Sequence variants of a minibinder against a DUF3806 domain-containing protein

The target was a DUF3806 domain-containing protein from Bacteroidota.

Target sequence: MNSVLKNTINYRKEWNKKLKKMIINNLEKIVKESGLKAEVIVHDQYEGLEAISLFAGAKESGIYEKVSDGVKKPLIRTGGMLMFQQLFNGKISIWVNYPYIEGIGDPKAPKMLEIVRPHELKEVNILRYAEQFVEAITEWEDYDDDLPPAAGIGFNHQAASIK

Starting binder sequence: MTEEELIEKVLEFAERRAKDLSEEDGKNLYKQGLFFLDFFKEASPYGITKQVADFAIEFLDKI

Modelled complex:
Amino acid sequence: MNSVLKNTINYRKEWNKKLKKMIINNLEKIVKESGLKAEVIVHDQYEGLEAISLFAGAKESGIYEKVSDGVKKPLIRTGGMLMFQQLFNGKISIWVNYPYIEGIGDPKAPKMLEIVRPHELKEVNILRYAEQFVEAITEWEDYDDDLPPAAGIGFNHQAASIK
Amino acid sequence: MTEEELIEKVLEFAERRAKDLSEEDGKNLYKQGLFFLDFFKEASPYGITKQVADFAIEFLDKI
């Protein structure tokens, strides 16, 4: 039996015994203590390829799209997602899906943060990834407030008039 | 490209990479590709876009 297969079995065992619960509990604690409007979701449809996500949810963006004369549709902002995903070889991938407003620009590509062995993923690492995620979605949280009304904005951030 | 063509591109890459793995690891890599496609179809309001497909291929290449 080669060492790669044995490592995969041991990594899956670490996930099943302890790591899955530890990720869930830490993410739930972070949501509770921070007040972040997010949900912890378990994705367990594929044994050995399970995932835990921190999902910020979808909400109306405050922006509307005209569908036809006299009819408009609210555009939905997705809140983004932080994933802790079990890989085929038993290692864990941490990756982020970014917030997106339907119909406005192109979605930002997801980003892989890190691939780690199960024993390398500790509470401090989970907190660090959650902080990275919150920073990313905080930028999008400010987007609605920063959109100017079409008629009401005459302000410029005054660049120096000097060239 | 259509969503169906993008899905096919991801799965063809997964199959091609799986050839360099043991039979069991190859099957599990292909399953990882299916997981991504299922996940993004559910999570993305636009389904499988070029950006998502490109990410999935990059991900499958790195793991």

All structures and all differences in binding described here were computed, and none was measured.

(1) The paired changes F39→Y and F59→Q were predicted to spare affinity for the target, so the starting design remained the reference. In binder helix 2, Y39 kept the contacts of F39 with target H43, M81 and M83 but lost W95. In helix 3, F59 had rested against target L87, S93, W95 and M112, whereas Q59 touched M112 and hydrogen-bonded to S93. The new bond may have offset some of the lost packing.

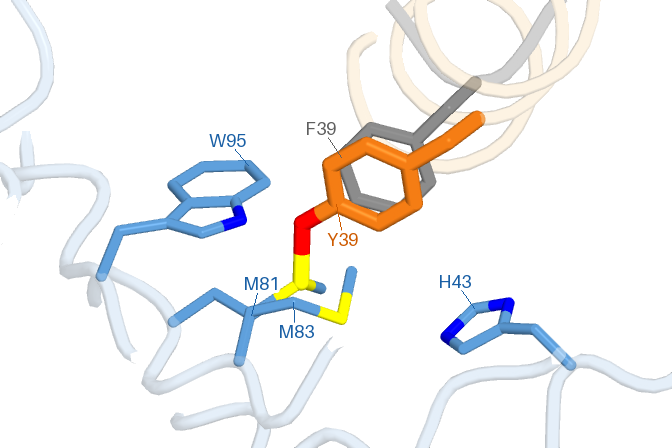
F39→Y, with the old side chain in gray, the new one in orange and target H43, M81, M83 and W95 in blue. Throughout, dashed lines are the polar contacts of just the one model drawn; the description keeps to bonds found in a majority of the models.

(2) The sequence containing Y46→R was predicted to bind more tightly and became the reference. In the loop between binder helices 2 and 3, tyrosine had lain against target Y100 and E102, while arginine found no stable partner. A positive charge near the acidic E102 may have helped, but the contacts did not explain the gain.

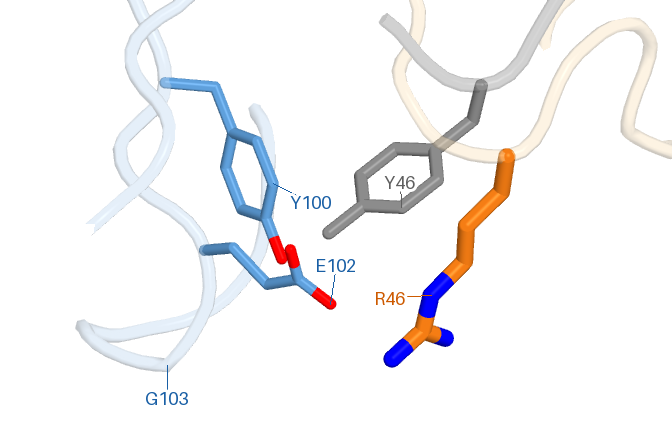
Y46→R, shown with target Y100, E102 and G103.

(3) After F39→S, the binder showed a predicted loss in affinity relative to the reference. Phenylalanine had nestled against target M81, M83, W95 and N97, whereas serine only grazed M81, M83 and Q85. A small polar side chain probably left this largely hydrophobic patch poorly covered, and the change was dropped.

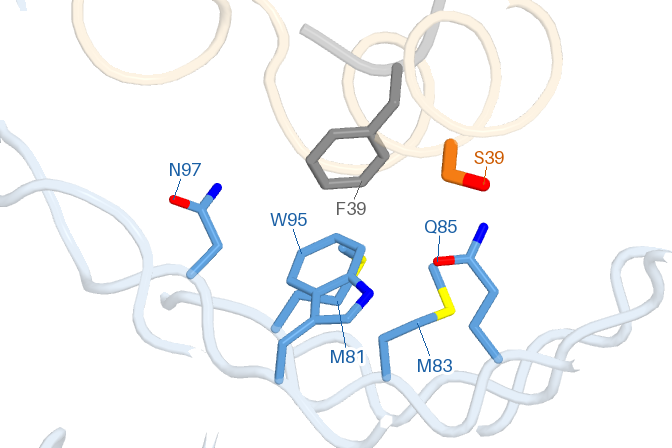
F39→S, shown with target M81, M83, Q85, W95 and N97.

(4) According to the model, L21→Y with F39→R likely diminished binding, and neither was kept. Binder loop residue 21 lost its contact with target F88. R39 left the patch around target M81, M83 and W95, instead touching H43 and hydrogen-bonding to Q85 and the L49 backbone. These polar contacts may have been a poor exchange for nonpolar packing, although either change could have caused the decline.

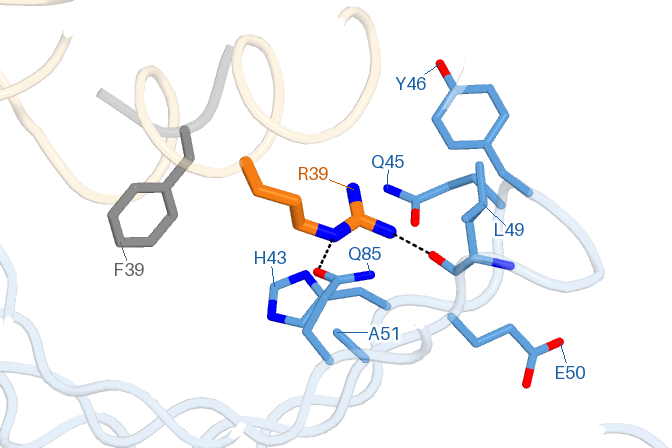
F39→R, shown with target residues including H43, L49 and Q85.

(5) The F59→E change was predicted to compromise affinity severely and was discarded. Binder F59 had covered target L87, S93, W95 and M112 from helix 3. The variant could not be placed reliably on the target, so its contacts were unknown. Since neutral glutamine had been tolerated within the pair of round 1, the cost of burying a negative charge was a plausible cause.

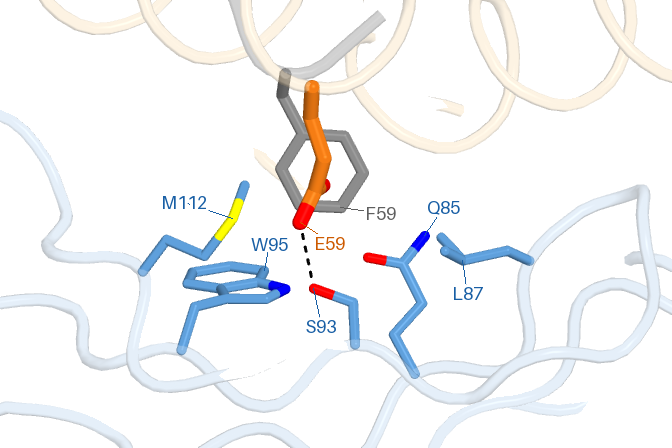
F59→E, shown with target Q85, L87, S93, W95 and M112.

(6) The sequence containing I63→V bound more loosely in the model, and the reference stood. Both side chains at the binder's C terminus met target L87 and F88, so no lost partner accounted for the result. Valine is one carbon smaller and may have fitted that surface less closely.

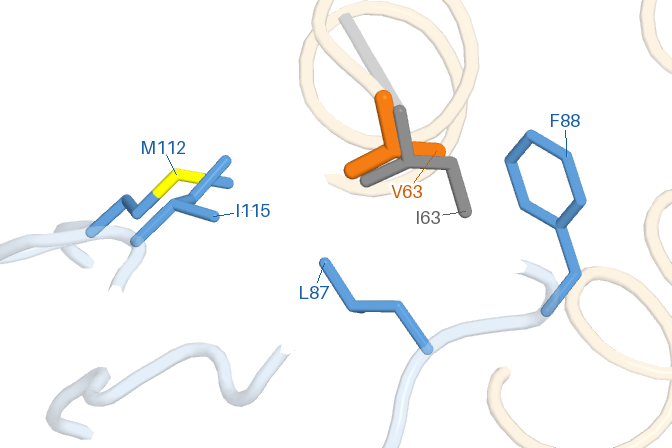
I63→V, shown with target L87, F88, M112 and I115.

(7) After L6→K and P45→F, computed affinity fell below that of the reference, and both were set aside. Position 6, in binder helix 1, had no persistent target contact in either form. In the binder loop, P45 had touched target Y100, and F45 added I76, T78 and E102. The wider contact did not explain the loss, which might have reflected removal of the loop-stiffening proline or an effect of lysine on the binder's fold.

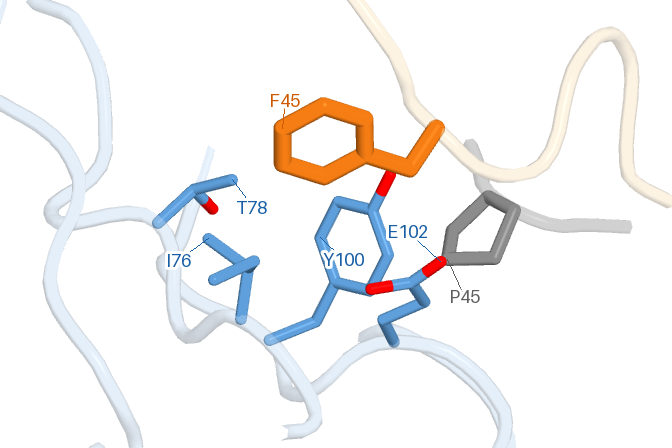
P45→F, shown with target I76, T78, Y100 and E102.

(8) The model indicated that F39→Y, now made alone, likely weakened binding, so phenylalanine stayed. Tyrosine retained target M81, M83 and W95 and exchanged N97 for H43. Its hydroxyl group may have been unfavorable in these mostly nonpolar surroundings. Round 1 had also differed at binder positions 46 and 59, so its neutral result was not directly comparable.

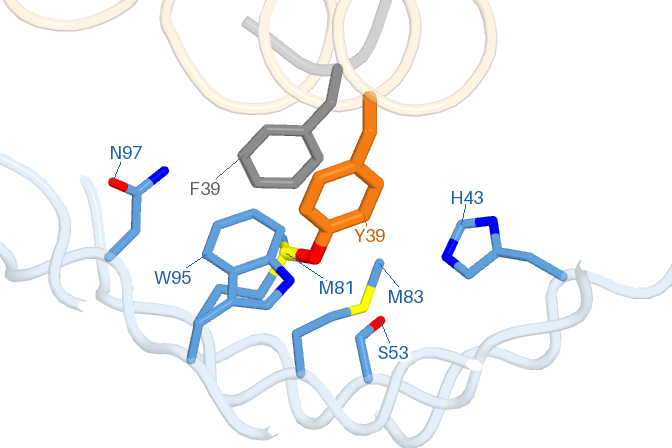
F39→Y, shown with target H43, S53, M81, M83, W95 and N97.

(9) The I63→L change sharply compromised predicted affinity and was rejected. The terminal isoleucine had leaned on target L87 and F88, but no dependable bound arrangement emerged with leucine. Because these side chains differ only in branching, this round and round 6 together suggested that shape mattered here as well as hydrophobicity.

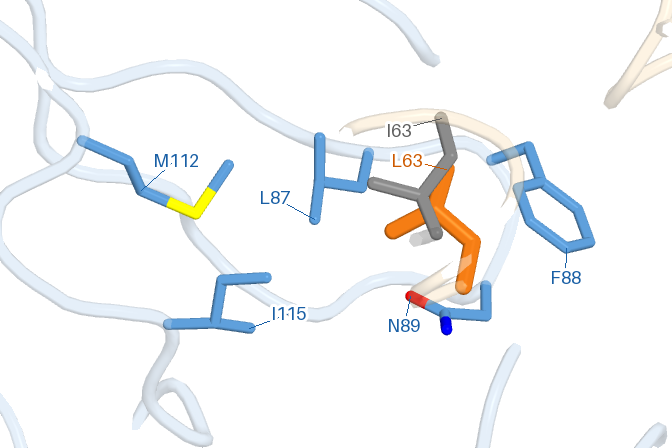
I63→L, shown with target L87, F88, N89, M112 and I115.

(10) The sequence containing F36→I was computed to bind more tightly and replaced the reference. In binder helix 2, F36 had touched target W95, whereas I36 made no lasting target contact. Binder Q32, a turn away, gained packing with target L87 and a hydrogen bond to the F88 backbone, and binder R46 bonded to the backbone of target G105. The benefit may have been indirect, with the smaller residue letting the helix settle better.

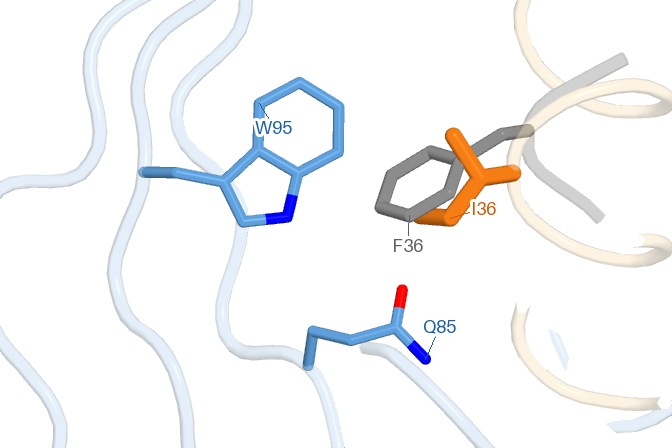
F36→I, shown with target Q85 and W95.

(11) After Q32→M and E42→D, both in helix 2, the binder showed a large loss in predicted affinity, and neither was retained. Q32 had touched target L49 and L87 and hydrogen-bonded to the F88 backbone. Methionine, whose side chain cannot donate such a bond, met L49 and Q85. Binder position 42 had no steady partner before or after, making Q32→M the likelier cause, although aspartate also favors helices less than glutamate does.

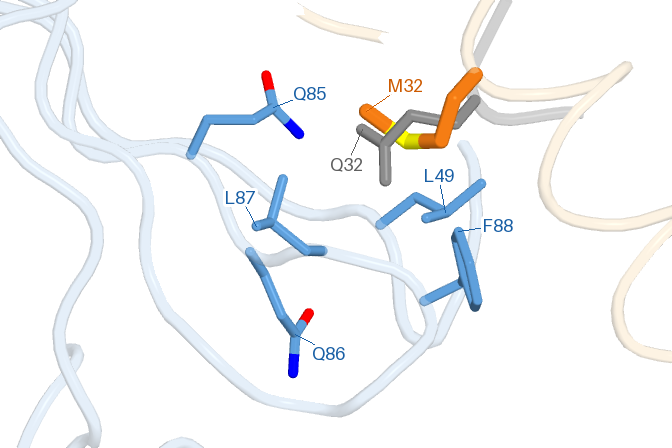
Q32→M, shown with target L49, Q85, Q86, L87 and F88.

(12) By the model's estimate, F39→I with V52→Q likely enhanced binding, and both entered the reference. I39 preserved the contacts with target M81, M83 and W95 and added H43. In binder helix 3, where V52 had not engaged the target, Q52 hydrogen-bonded to target N97 and lay against P110. A backbone hydrogen bond also formed between binder A43 and target G79. Keeping the hydrophobic patch covered while adding polar bonds may have produced the gain, but the two contributions were not separated.

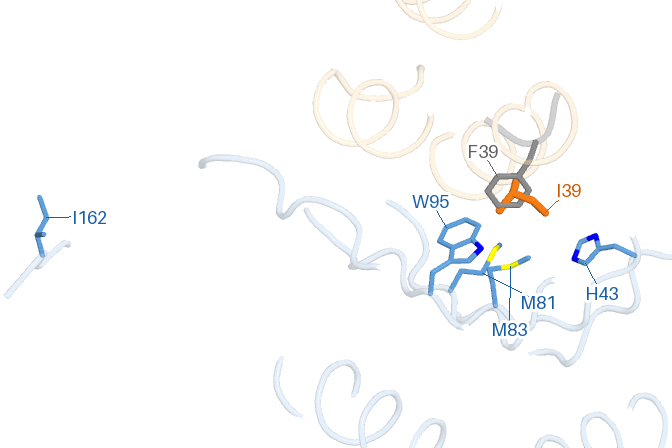
F39→I, shown with target residues including H43, M81, M83 and W95.

(13) The A43→M change left predicted affinity about the same and was not adopted. At the end of binder helix 2, alanine had touched target G79 and bonded to its backbone. Methionine instead reached target M81 and N97, with a backbone hydrogen bond to T78. Binder I39 meanwhile lost target M81 and W95, suggesting that the two side chains competed for one surface.

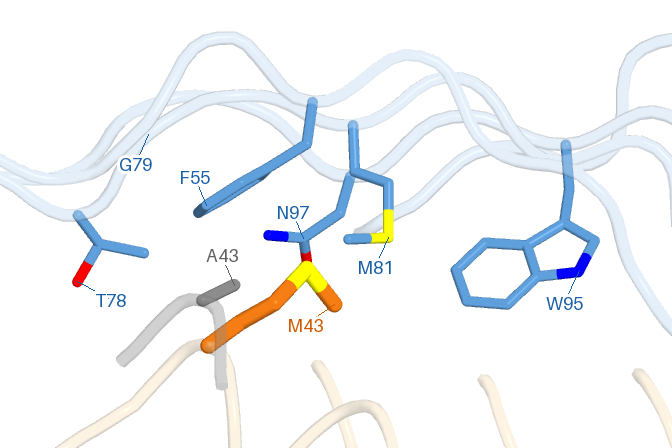
A43→M, shown with target residues including T78, G79, M81 and N97.

(14) The sequence containing E42→K and A43→M was predicted to bind with essentially unchanged tightness, leaving the reference in place. Binder E42 had touched target F55, while K42 had no regular partner. M43 again traded target G79 for M81 and N97 as binder I39 lost contacts. The resemblance to round 13 suggested that the charge at position 42 mattered little in this setting.

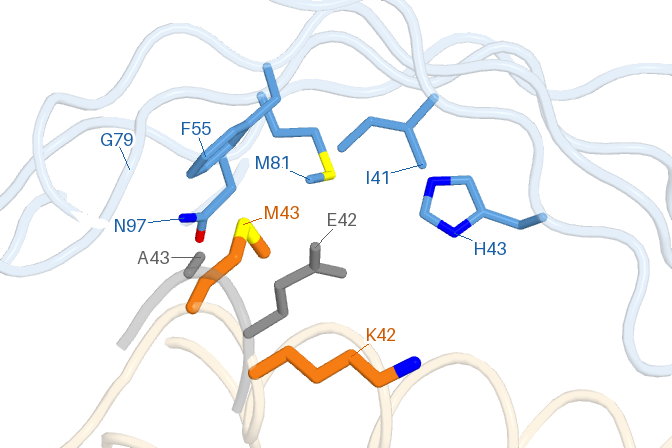
E42→K and A43→M, shown with target residues including F55, G79, M81 and N97.

(15) After R46→W, the binder showed parity with the reference in computed affinity, and arginine was kept. This loop arginine had formed a salt bridge with target E102, bonded to the P74 backbone and touched I76, but sat near the like-charged K73. Tryptophan lay against target I76, T78 and E102 and hydrogen-bonded to E102. Added packing and relief from repulsion may have balanced the lost salt bridge.

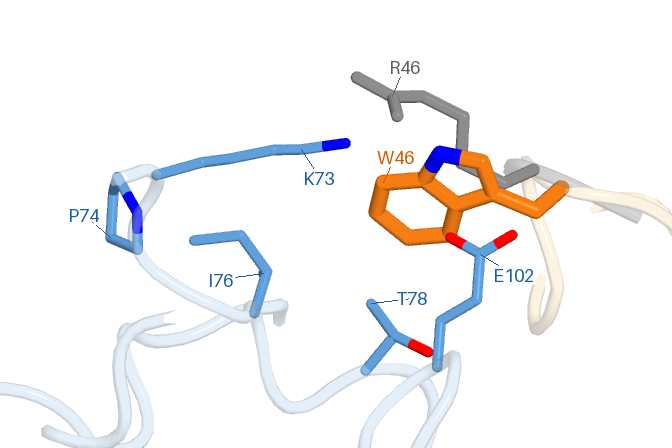
R46→W, shown with target K73, P74, I76, T78 and E102.

(16) According to the model, N28→L with Q51→I likely had no appreciable effect on binding, and neither was carried forward. In binder helix 2, leucine met target L49 and F88 just as asparagine had. In helix 3, isoleucine kept glutamine's contact with target A109 but lost P107. Greater hydrophobicity thus brought neither position a new partner.

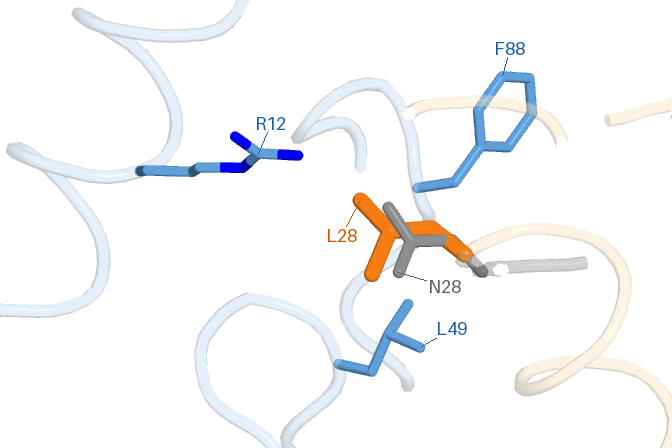
N28→L, shown with target R12, L49 and F88.

(17) The changes F35→H and F59→I together boosted predicted affinity and were taken into the reference. In binder helix 2, F35 had contacted target H43, Q45, A51 and Q85. H35 contacted H43, Q45, Y46 and E50 and hydrogen-bonded to the L49 backbone. In helix 3, I59 retained target W95 but gave up L87, S93 and M112. Binder Q32 also recovered its bond to the target F88 backbone. A ring able to hydrogen-bond may have suited the fairly polar surroundings of position 35, though neither change was tested alone.

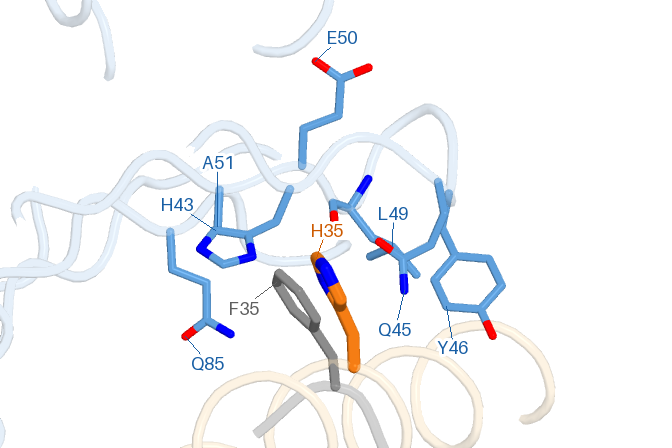
F35→H, shown with target residues including H43, Q45, Y46, L49 and E50.

(18) The sequence containing L29→V and K31→R, both in helix 2, was predicted to bind more loosely and was not kept. V29 still touched target F88, while R31 retained target Y46 but lost the contact lysine had made with L49. That loss, or valine's shorter reach and lower helix propensity, could have been responsible.

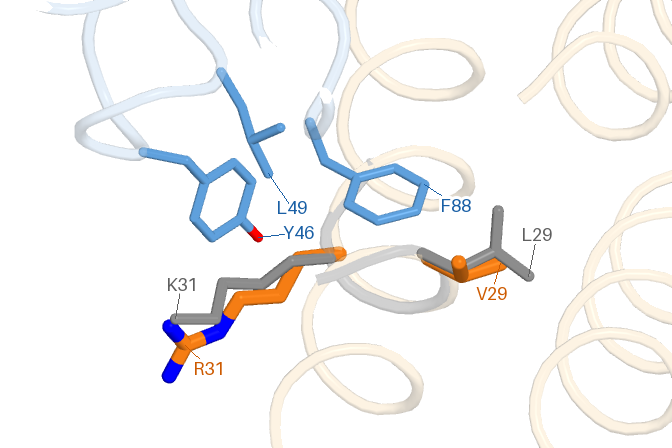
L29→V and K31→R, shown with target Y46, L49 and F88.

(19) After I39→V and A43→R, the binder lost modelled affinity relative to the reference, and both helix 2 changes were dropped. V39 kept target M81 and M83 but no longer reached H43. R43 kept target M81 and added F55 but lacked alanine's backbone bond to G79. Either thinner packing or the missing bond may have outweighed a new salt bridge between binder R46 and target E65.

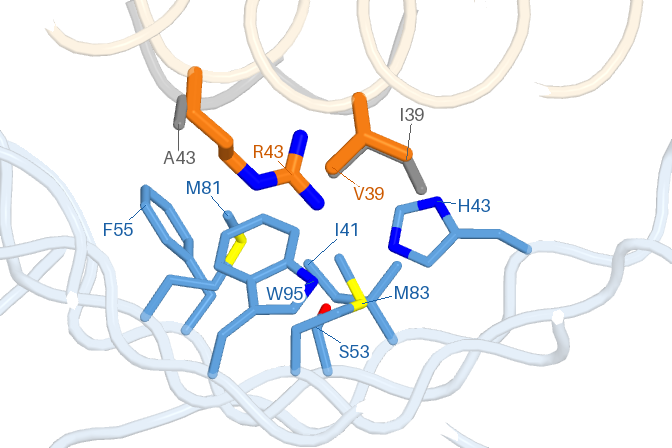
I39→V and A43→R, shown with target residues including H43, F55, M81 and M83.

The best design overall was the reference established in round 17. It carried F35→H, F36→I, F39→I, Y46→R, V52→Q and F59→I, had a confidently modelled interface, and was predicted to bind far better than the starting design.

Final binder sequence: MTEEELIEKVLEFAERRAKDLSEEDGKNLYKQGLHILDIFKEASPRGITKQQADFAIEILDKI

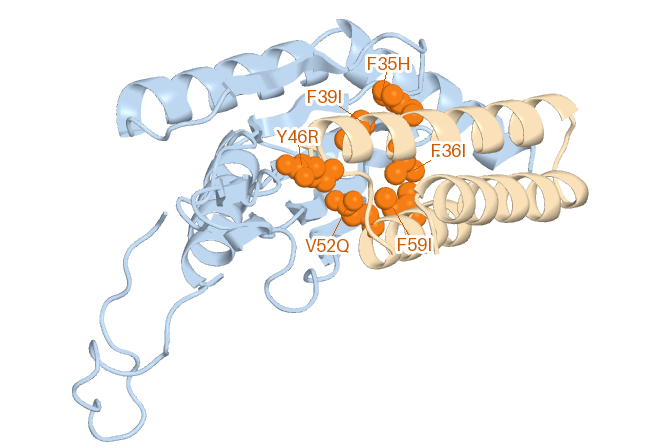
The final complex, with the target in pale blue, the binder in pale orange and side chains differing from the start as orange spheres.

Overall, the predictions favored a binder that covered the target's hydrophobic patches with helices 2 and 3 and placed hydrogen bonds around them. At binder position 39, facing target M81 and M83, they favored a substantial nonpolar side chain, either phenylalanine or, best of those tried, isoleucine paired with Q52. Serine and tyrosine each lowered predicted affinity there, as did pairs containing arginine or valine. At binder position 63, against target L87 and F88, isoleucine was preferred to valine and strongly preferred to leucine. Binder position 59, beside target W95, accepted isoleucine or glutamine within paired changes, but glutamate was heavily penalized. Binder F40 and F55 also covered target W95 and P110, although neither was varied.

Among polar contacts, the favored design used binder Q32 to bond to the backbone of target Q86 and F88, binder H35 to reach the target L49 backbone, and binder Q52 to engage target N97. The evidence for each came from paired changes. At binder position 46, near target E102, arginine was preferred to tyrosine and was later matched by tryptophan. The predictions gave little reason to add bulk, since variants with larger residues at binder positions 43 and 45 brought no gain, and isoleucine was favored over phenylalanine at position 36 without making a steady target contact of its own.